# Shaping a nanobody against a bacterial DUF2171 protein

The starting design is a 112-residue nanobody (VHH) modelled against a bacterial DUF2171 domain-containing protein.

Target sequence: MPDTSQIKEHMDVISSDKKTVGKVDHLEGADKIKLTKQSSPDGDHHHFIPVAWIDHVDQHVHLTKSGADITAHWEHEGRK

Starting nanobody: EVQLVESGGGLVQAGGSLRLSCVASGITLNDWYNAWYRQPPGNERDWVATIIDHTLYYADSVKGRFTVSRDNAKNTLYLQMNSLEPEDTATYYCWDHENYIWGQGTLVTVSS

The two are predicted to dock like this:
């Protein structure tokens, strides 16, 4: 499991094809990164990234998946 | 220099159509994450439509009337607005998620 201790608010989340997916809001529980509302298509809801998708963390959170794949499969806050 | 420049706004009667353009320079839109927002006079900026890769999202108030699209060869984001209503009157802004930048805005006025 990737080390999440370096993940902080404001960090950019970057896809494997180097697209900016969004910014970290905070870690949600042990297994998800909550992204800011502005990171979502409507600017008003959060999406979540599984920590299992993390490739590595430096000044940014780098994911193993492409931007298109992430935004097609990421979890939407308030899904009914 | 990175910028987004909107155009195509103007005065139109209710029921009419307009096509807005947003030309990017200093960056490429590159089939990624762009949006249109609008700010009605005296109000906050509201979300209108978003395109991520090939997926389109619309606010409920514009579904079926507005269409967002992107032409990567021209580095341009578009908003086709049909069946315009007076409530659509606003300054329309282009947003680029990759670089977190806004355009300068283009005014759309819909008269009854």
């Amino acid at each position: 499991m990737p080390d999440t201790s370096q993940i902080k608010e404001h960090m950019d989340v970057i896809s494997s094809d180097k697209k900016t997916v969004g910014k970290v809001d905070h870690l949600e529980g042990a297994d998800k990164i909550k992204l800011t509302k502005q990171s979502s298509p409507d600017g008003d809801h959060h999406h979540f990234i599984p920590v299992a998708w993390i490739d590595h963390v430096d000044q940014h959170v780098h994911l193993t998946k492409s931007g298109a794949d992430i935004t097609a499969h990421w979890e939407h806050e308030g899904r009914k | 220099e990175v910028q987004l420049v909107e155009s195509g706004g103007g005065l139109v009667q209710a029921g009419g159509s307009l096509r807005l353009s947003c030309v990017a320079s200093g960056i490429t839109l590159n089939d990624w994450y762009n949006a249109w927002y609008r700010q009605p006079p005296g109000n906050e900026r509201d979300w209108v439509a978003t395109i991520i890769d090939h997926t389109l999202y619309y606010a409920d108030s514009v579904k079926g009337r507005f269409t967002v699209s992107r032409d990567n060869a021209k580095n341009t984001l578009y908003l086709q607005m049909n069946s315009l209503e007076p409530e659509d009157t606003a300054t329309y802004y282009c947003w680029d998620h990759e670089n977190y930048i806004w355009g300068q805005g283009t005014l759309v006025t819909v008269s009854s």

Every structure and outcome here comes from computation, not from measurement. Residues are numbered sequentially along each chain, without an antibody numbering scheme.

The nanobody gathers Y33 of CDR1, framework W47, and T50, I52 and Y57 of CDR2 around the target's loop residue P41. Its CDR3 lies against target T20, V21, K23, Q38 and S39, while its W32 bridges target K19 and the helix carrying G67 and T71. Each variant is built on the best design so far, called the current lead.

## Y33R

Binder Y33 hydrogen-bonds to the backbone of target S39 and S40 and rests against S39 and P41. Where does Y33R land relative to the starting design?

Below it in predicted binding, with no reliable pose. A flexible, charged arginine may be a poor substitute for a ring beside proline.

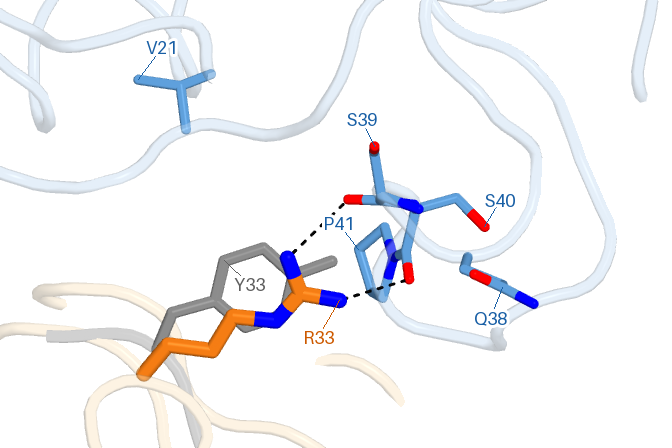
Y33R near target S39, S40 and P41, with the old side chain gray, the new one orange and target residues blue. These views use one predicted model apiece and draw its polar contacts as dashes; the text follows the consensus of the predictions, so the two can differ.

## Y100W

In CDR3, Y100 hydrogen-bonds to target D12 and touches T20 and K23. Is Y100W a gain, a loss or neutral for binding?

A predicted gain, and it becomes the current lead. Tryptophan gives up the hydrogen bond but spreads over target G22, K23, Q38 and S39, and binder W102 now reaches Q38. Broader coverage seems to outweigh the lost polar contact.

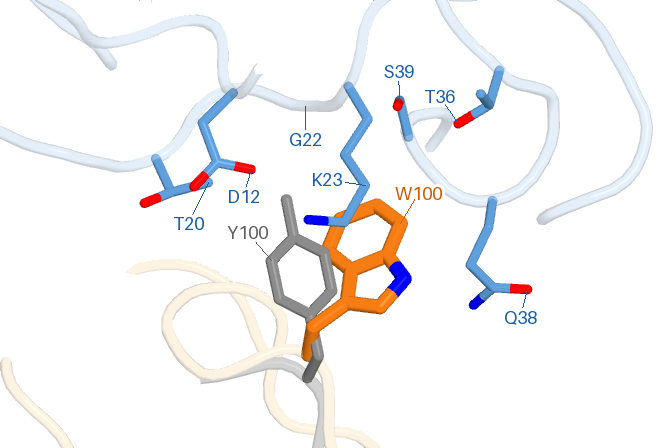
Y100W among target D12, T20, G22, K23, Q38 and S39.

## Y57V

Y57 of CDR2 leans on target P41. What is the binding outcome of Y57V?

A large predicted reduction. No dependable pose emerges, so contacts cannot explain it. One possibility is that valine, which branches next to the backbone, sits badly in this part of CDR2.

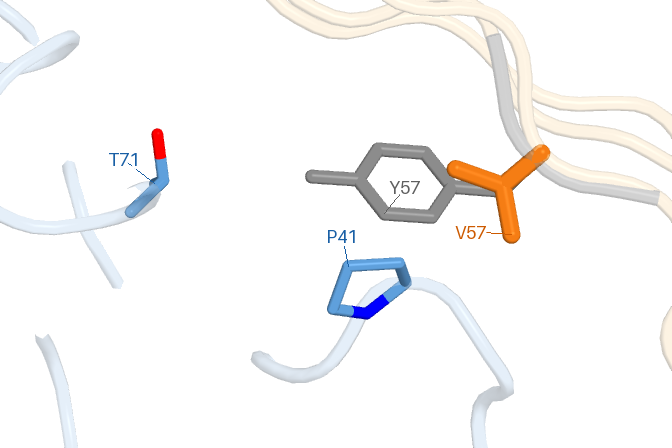
Y57V beside target P41 and T71.

## H97K

H97 in CDR3 hydrogen-bonds to the backbone of target V21 and lies against V21 and S39. Would H97K disrupt binding?

Yes, predicted binding is severely disrupted, and the nanobody cannot be placed with confidence. A long, charged lysine probably cannot reproduce the compact fit of histidine against the target strand.

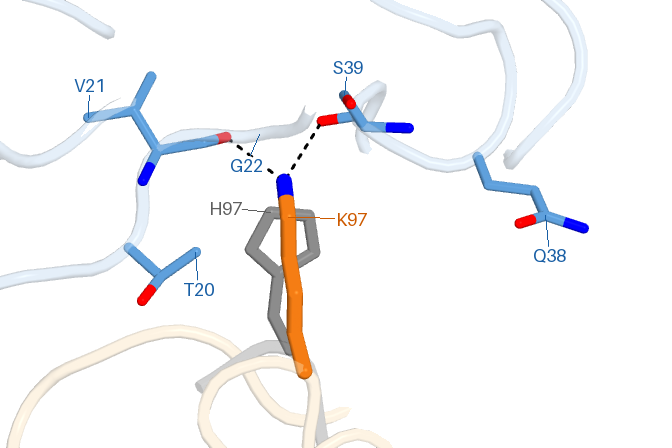
H97K near target V21, G22 and S39.

## T50S

T50 in CDR2 both touches target P41 and hydrogen-bonds to its backbone. Where does T50S land relative to the current lead?

Far below it in the prediction, with no trustworthy pose. Serine keeps the hydroxyl, so threonine's methyl group may be needed to fill space or orient that hydroxyl.

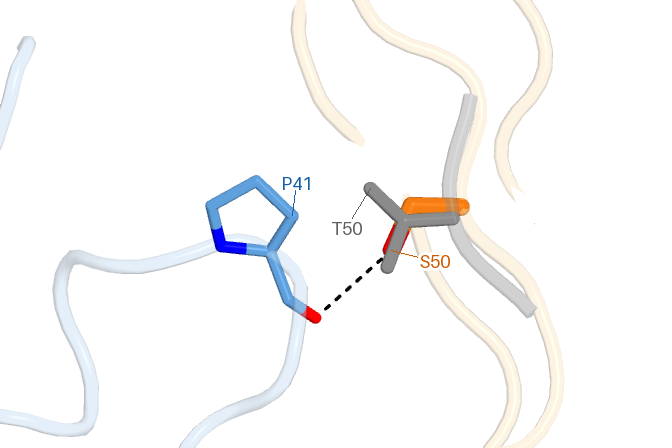
T50S next to target P41.

## E98Q

E98 in CDR3 sits against target T20, hydrogen-bonding to its side chain and backbone. Does E98Q count as a gain, a loss or neutral?

A large predicted gain, carried forward with Y100W. Glutamine keeps those bonds, adds one to the backbone of target K18 and lies along K19, while its own backbone bonds to T20. Unlike a carboxylate, an amide can donate hydrogen bonds, which likely suits this loop's backbone carbonyls.

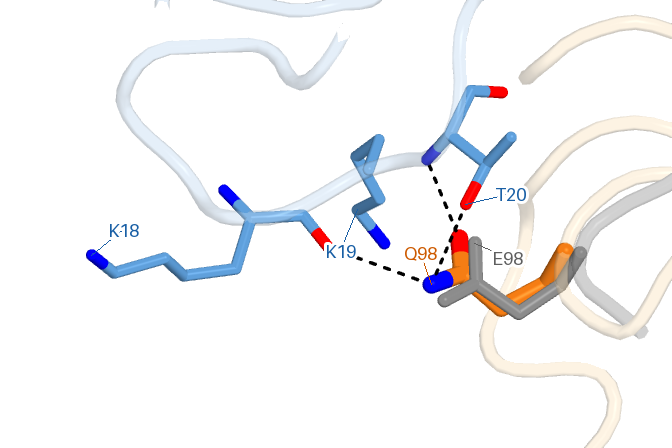
E98Q along target K18, K19 and T20.

## W32Q+Y33L

Binder W32 covers target K19, T20, G67 and T71 and bonds to the T20 backbone. Its neighbour Y33 engages target S39 to P41. What does W32Q+Y33L do to binding?

Predicted binding falls sharply, and no pose is convincing. Removing both aromatic rings plausibly strips CDR1 of packing surface, though neither substitution can be blamed alone.

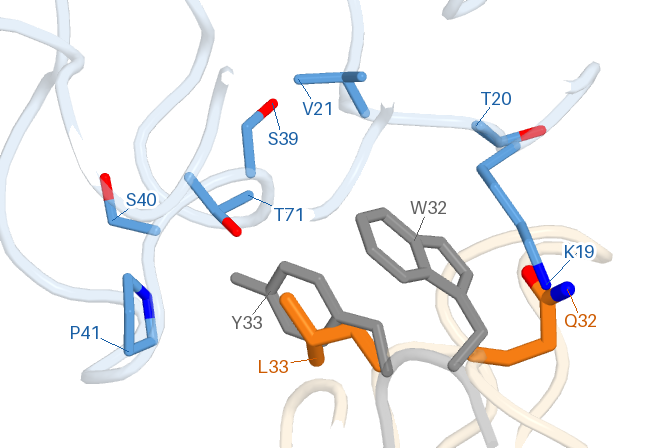
W32Q+Y33L laid onto the earlier design's pose, near target K19, T20, S39, P41 and T71.

## Y33W+D53L

Binder Y33 bonds to the backbone of target S39 and S40 and touches P41, while D53 in CDR2 only grazes target A68. Would Y33W+D53L disrupt binding?

No, it enhances predicted binding, and both substitutions join the current lead. W33 spans target S39, S40, P41 and W74, and L53 settles against target A68, though some contacts fade, including binder N30's backbone bond to target K19. Added nonpolar contact may explain the gain, but the credit belongs to the pair.

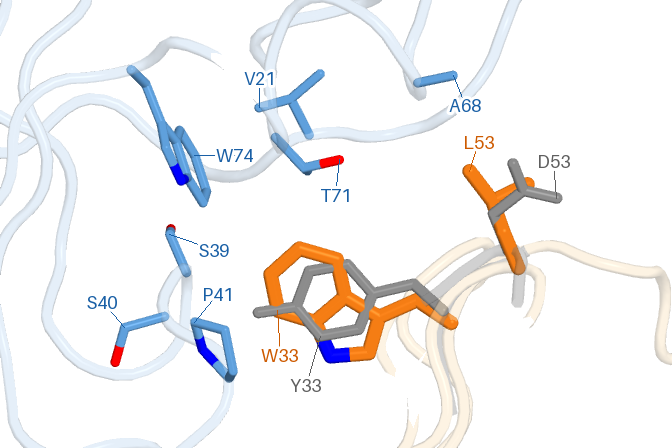
Y33W+D53L with target S39, S40, P41, A68 and W74.

## W33N+Q98R

Binder W33 covers the target's P41 loop and W74, and binder Q98 bonds to target K18 and T20. Where does W33N+Q98R stand against the current lead?

Far below it, as modelled. N33 bonds to the backbone of target S39 and S40 but loses the ring's packing, while R98 touches target T20 without hydrogen bonds. Binder H97 also loses its bond to target V21. Either substitution could be responsible.

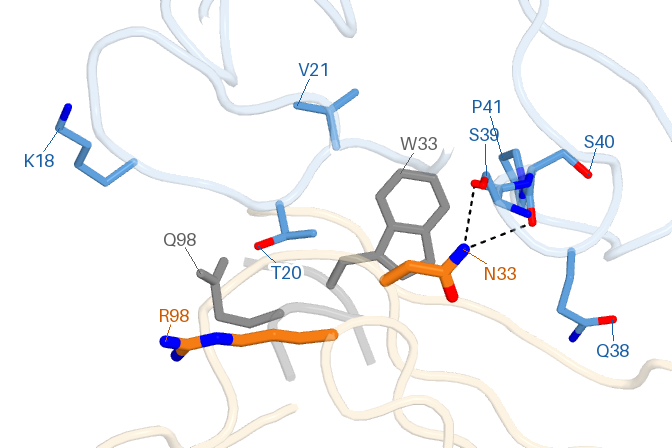
W33N+Q98R near target K18, T20, S39, S40 and P41.

## H97Q

Binder H97 bonds to the backbone of target V21 and rests on S39. Is H97Q a gain, a loss or neutral?

A predicted loss. Glutamine preserves the hydrogen bond but not the S39 contact, suggesting that the histidine ring contributes shape as well as polarity.

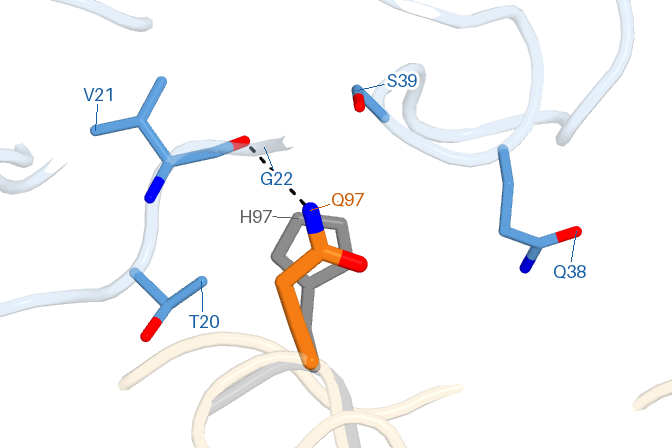
H97Q beside target V21 and S39.

## T50I

Binder T50 meets target P41 through both packing and a hydrogen bond. How does binding fare with T50I?

It is predicted to drop steeply. Isoleucine still touches P41 but cannot form the bond, and binder W47 loses its hold on P41, bonding to the backbone of target D42 instead. The missing hydroxyl, the extra bulk or both may be the cause.

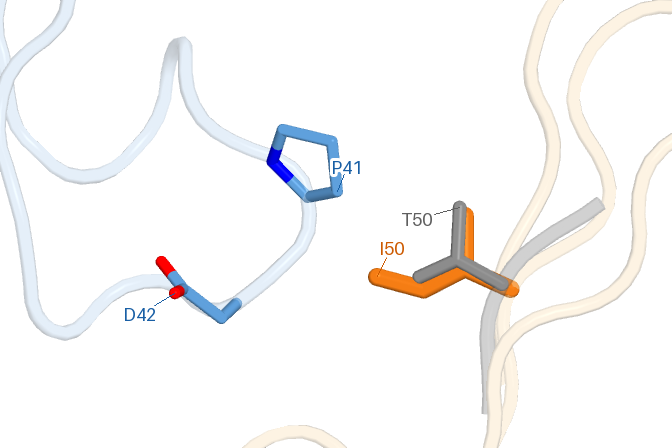
T50I near target P41 and D42.

## N30D

N30 in CDR1 now only brushes target K19. Would N30D disrupt binding?

No, predicted binding looks undisturbed, and the current lead keeps N30. Aspartate forms a salt bridge with K19, but at the interface edge that pairing may only repay the cost of shedding water.

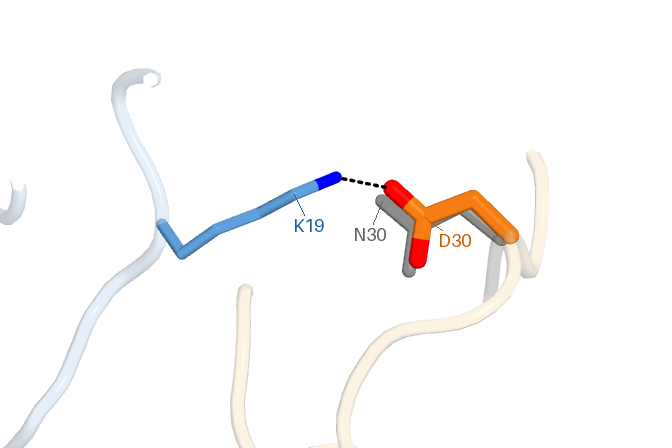
N30D beside target K19.

## W33V+Q98S

Binder W33 lies over target S39 to P41 and W74, while binder Q98 follows target K18 to T20. Where does W33V+Q98S land?

Far below the current lead in predicted binding. V33 makes no lasting contact, and S98 keeps only its backbone's bond to target T20. Binder W47 and Y57 also stop packing against target P41. Shrinking both side chains probably loosens both patches.

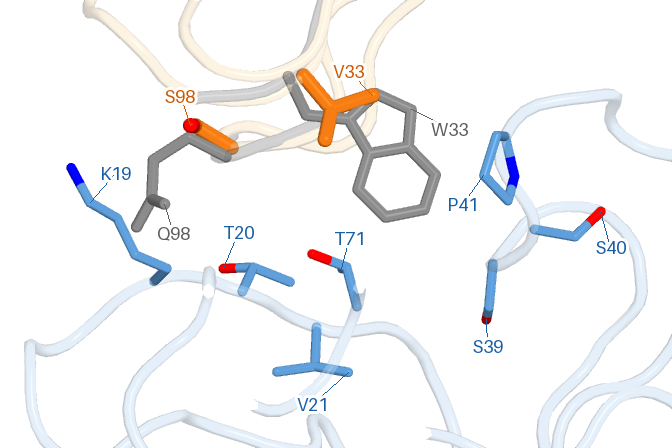
W33V+Q98S with target K19, T20, S39, S40 and P41.

## W100P

Binder W100 covers target T20, G22, K23 and Q38. Should W100P be called a gain, a loss or neutral?

A large predicted loss. Proline finds no stable contact, binder H97 leaves target S39, and the backbone of binder Q98 releases target T20. Besides removing a broad ring, proline may distort CDR3.

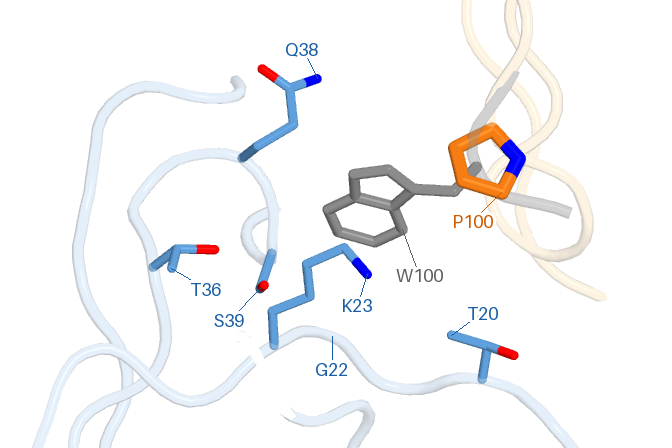
W100P near target T20, G22, K23 and Q38.

## T50V

Binder T50 hydrogen-bonds to the backbone of target P41, and valine has nearly the same shape with a methyl in place of the hydroxyl. What is the binding outcome of T50V?

A large predicted reduction. Valine touches P41 without bonding, and binder W47 again loses its P41 contacts. With size hardly changed, the hydroxyl appears essential.

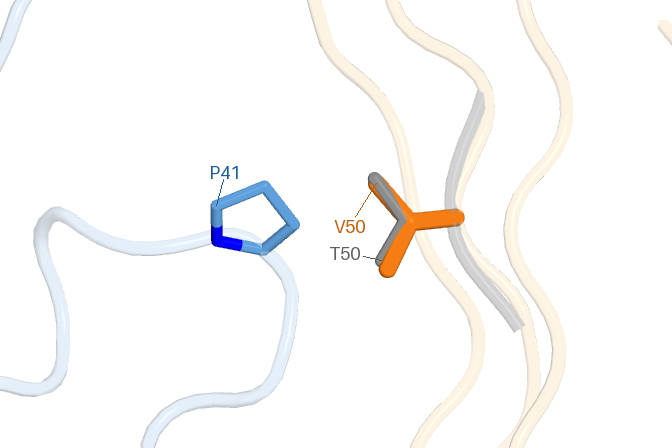
T50V next to target P41.

## W33V+L53E

Binder W33 covers the target's P41 loop and W74, and binder L53 rests on target A68. Would W33V+L53E disrupt binding?

Yes, binding is predicted to weaken. V33 has no persistent contact, E53 only skims A68, and binder W47 and Y57 no longer press on P41. A new salt bridge from binder D31 to target K19 apparently cannot offset the lost packing.

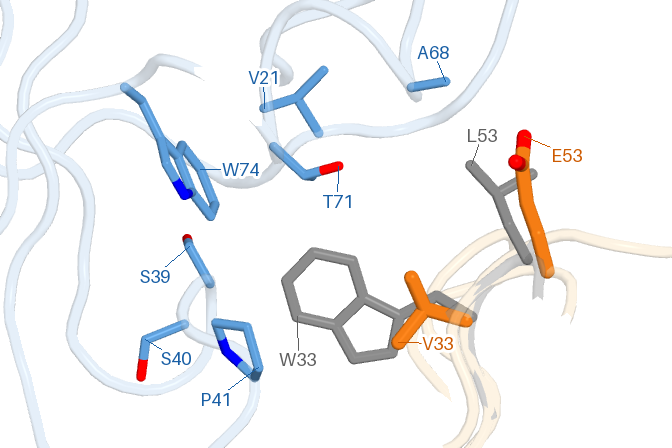
W33V+L53E with target S39, P41, A68 and W74.

## L53E

Binder L53 touches A68 on the target helix. Where does L53E alone land relative to the current lead?

On par in the prediction, so L53 stays. Glutamate loses the A68 packing and approaches the like-charged target D17 with little apparent cost. This points to W33V as the main liability in the preceding pair.

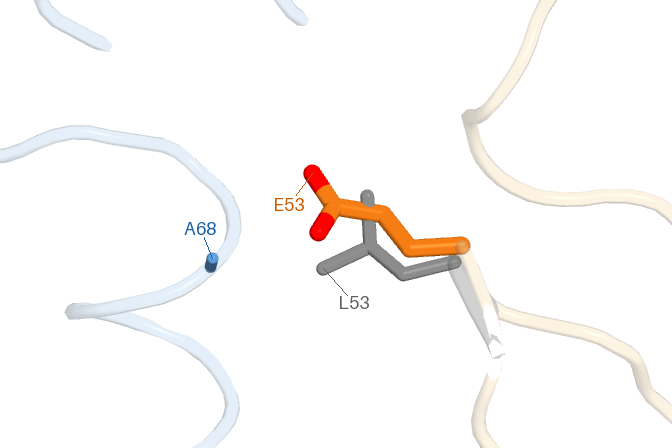
L53E beside target A68.

## I52R+Q98H

I52 in CDR2 presses on target P41, and binder Q98 bonds to target K18 and T20. Is I52R+Q98H a gain, a loss or neutral?

A large predicted loss. R52 contacts target T71 instead, and binder T50 and Y57 lose P41 too. H98 retains the T20 bonds but not the one to K18. Opening the cluster around P41 is a plausible cause, although the two effects cannot be separated.

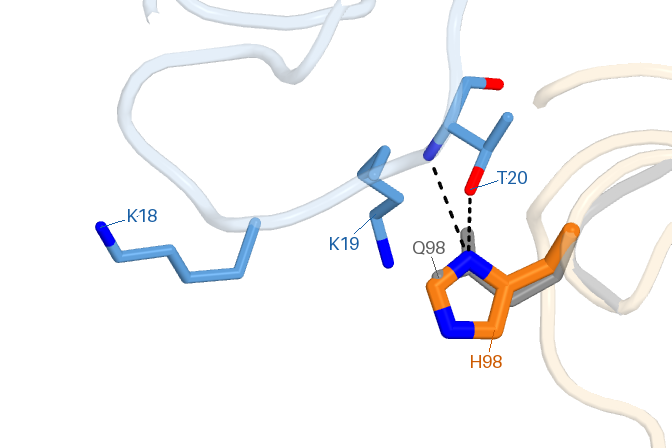
Q98H along target K18, K19 and T20.

## Y57G

Binder Y57 lies against target P41. What happens to binding when Y57G removes its side chain?

No meaningful shift is predicted, and the current lead retains Y57. Glycine makes no consistent contact, so the ring seems dispensable here. The earlier Y57V loss may therefore reflect valine itself or the different design in which it was tried.

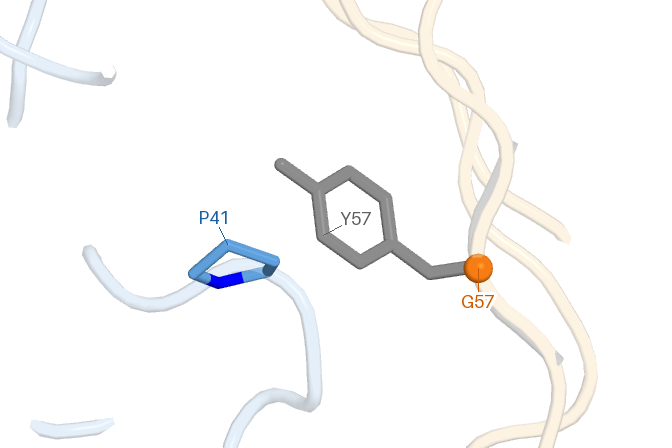
Y57G near target P41.

## What this target wants from a binder

The best design is Y33W+D53L+E98Q+Y100W. It has a confidently modelled interface and far better predicted binding than the start.

Final nanobody: EVQLVESGGGLVQAGGSLRLSCVASGITLNDWWNAWYRQPPGNERDWVATIILHTLYYADSVKGRFTVSRDNAKNTLYLQMNSLEPEDTATYYCWDHQNWIWGQGTLVTVSS

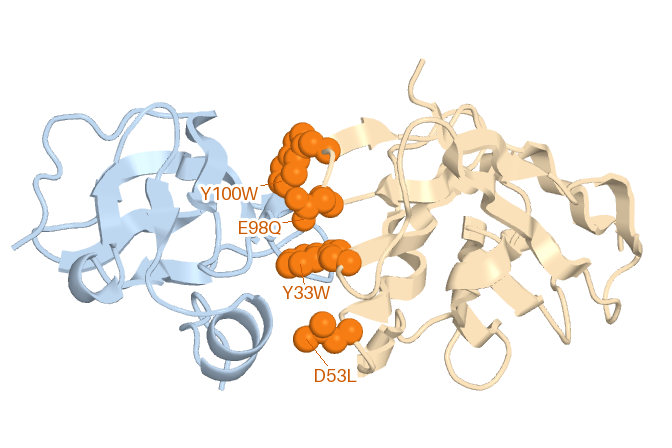
The final complex, with the target pale blue, the binder pale orange and side chains that differ from the start as orange spheres.

Around target P41, the predictions favor a close-fitting cluster of binder W33, W47, T50 and I52. Position 50 appears to need both the hydroxyl and the methyl of threonine, since serine, valine and isoleucine all fare much worse. Position 33 does best with an aromatic ring, although tryptophan's gain comes only in company with D53L.

Along target K18 to K23, they favor hydrogen bonds to the backbone, flanked by rings. That means a neutral amide at binder position 98, histidine at 97 and a broad tryptophan at 100, with W32 retained alongside.

Binder positions 30 and 53 tolerate the acidic residues tried without benefiting, and position 57 tolerates glycine despite the poor result with valine. The predictions argue against shrinking the central aromatic residues or putting proline at 100. They also discourage long positive side chains in the core, as every variant with one at 33, 52, 97 or 98 loses ground.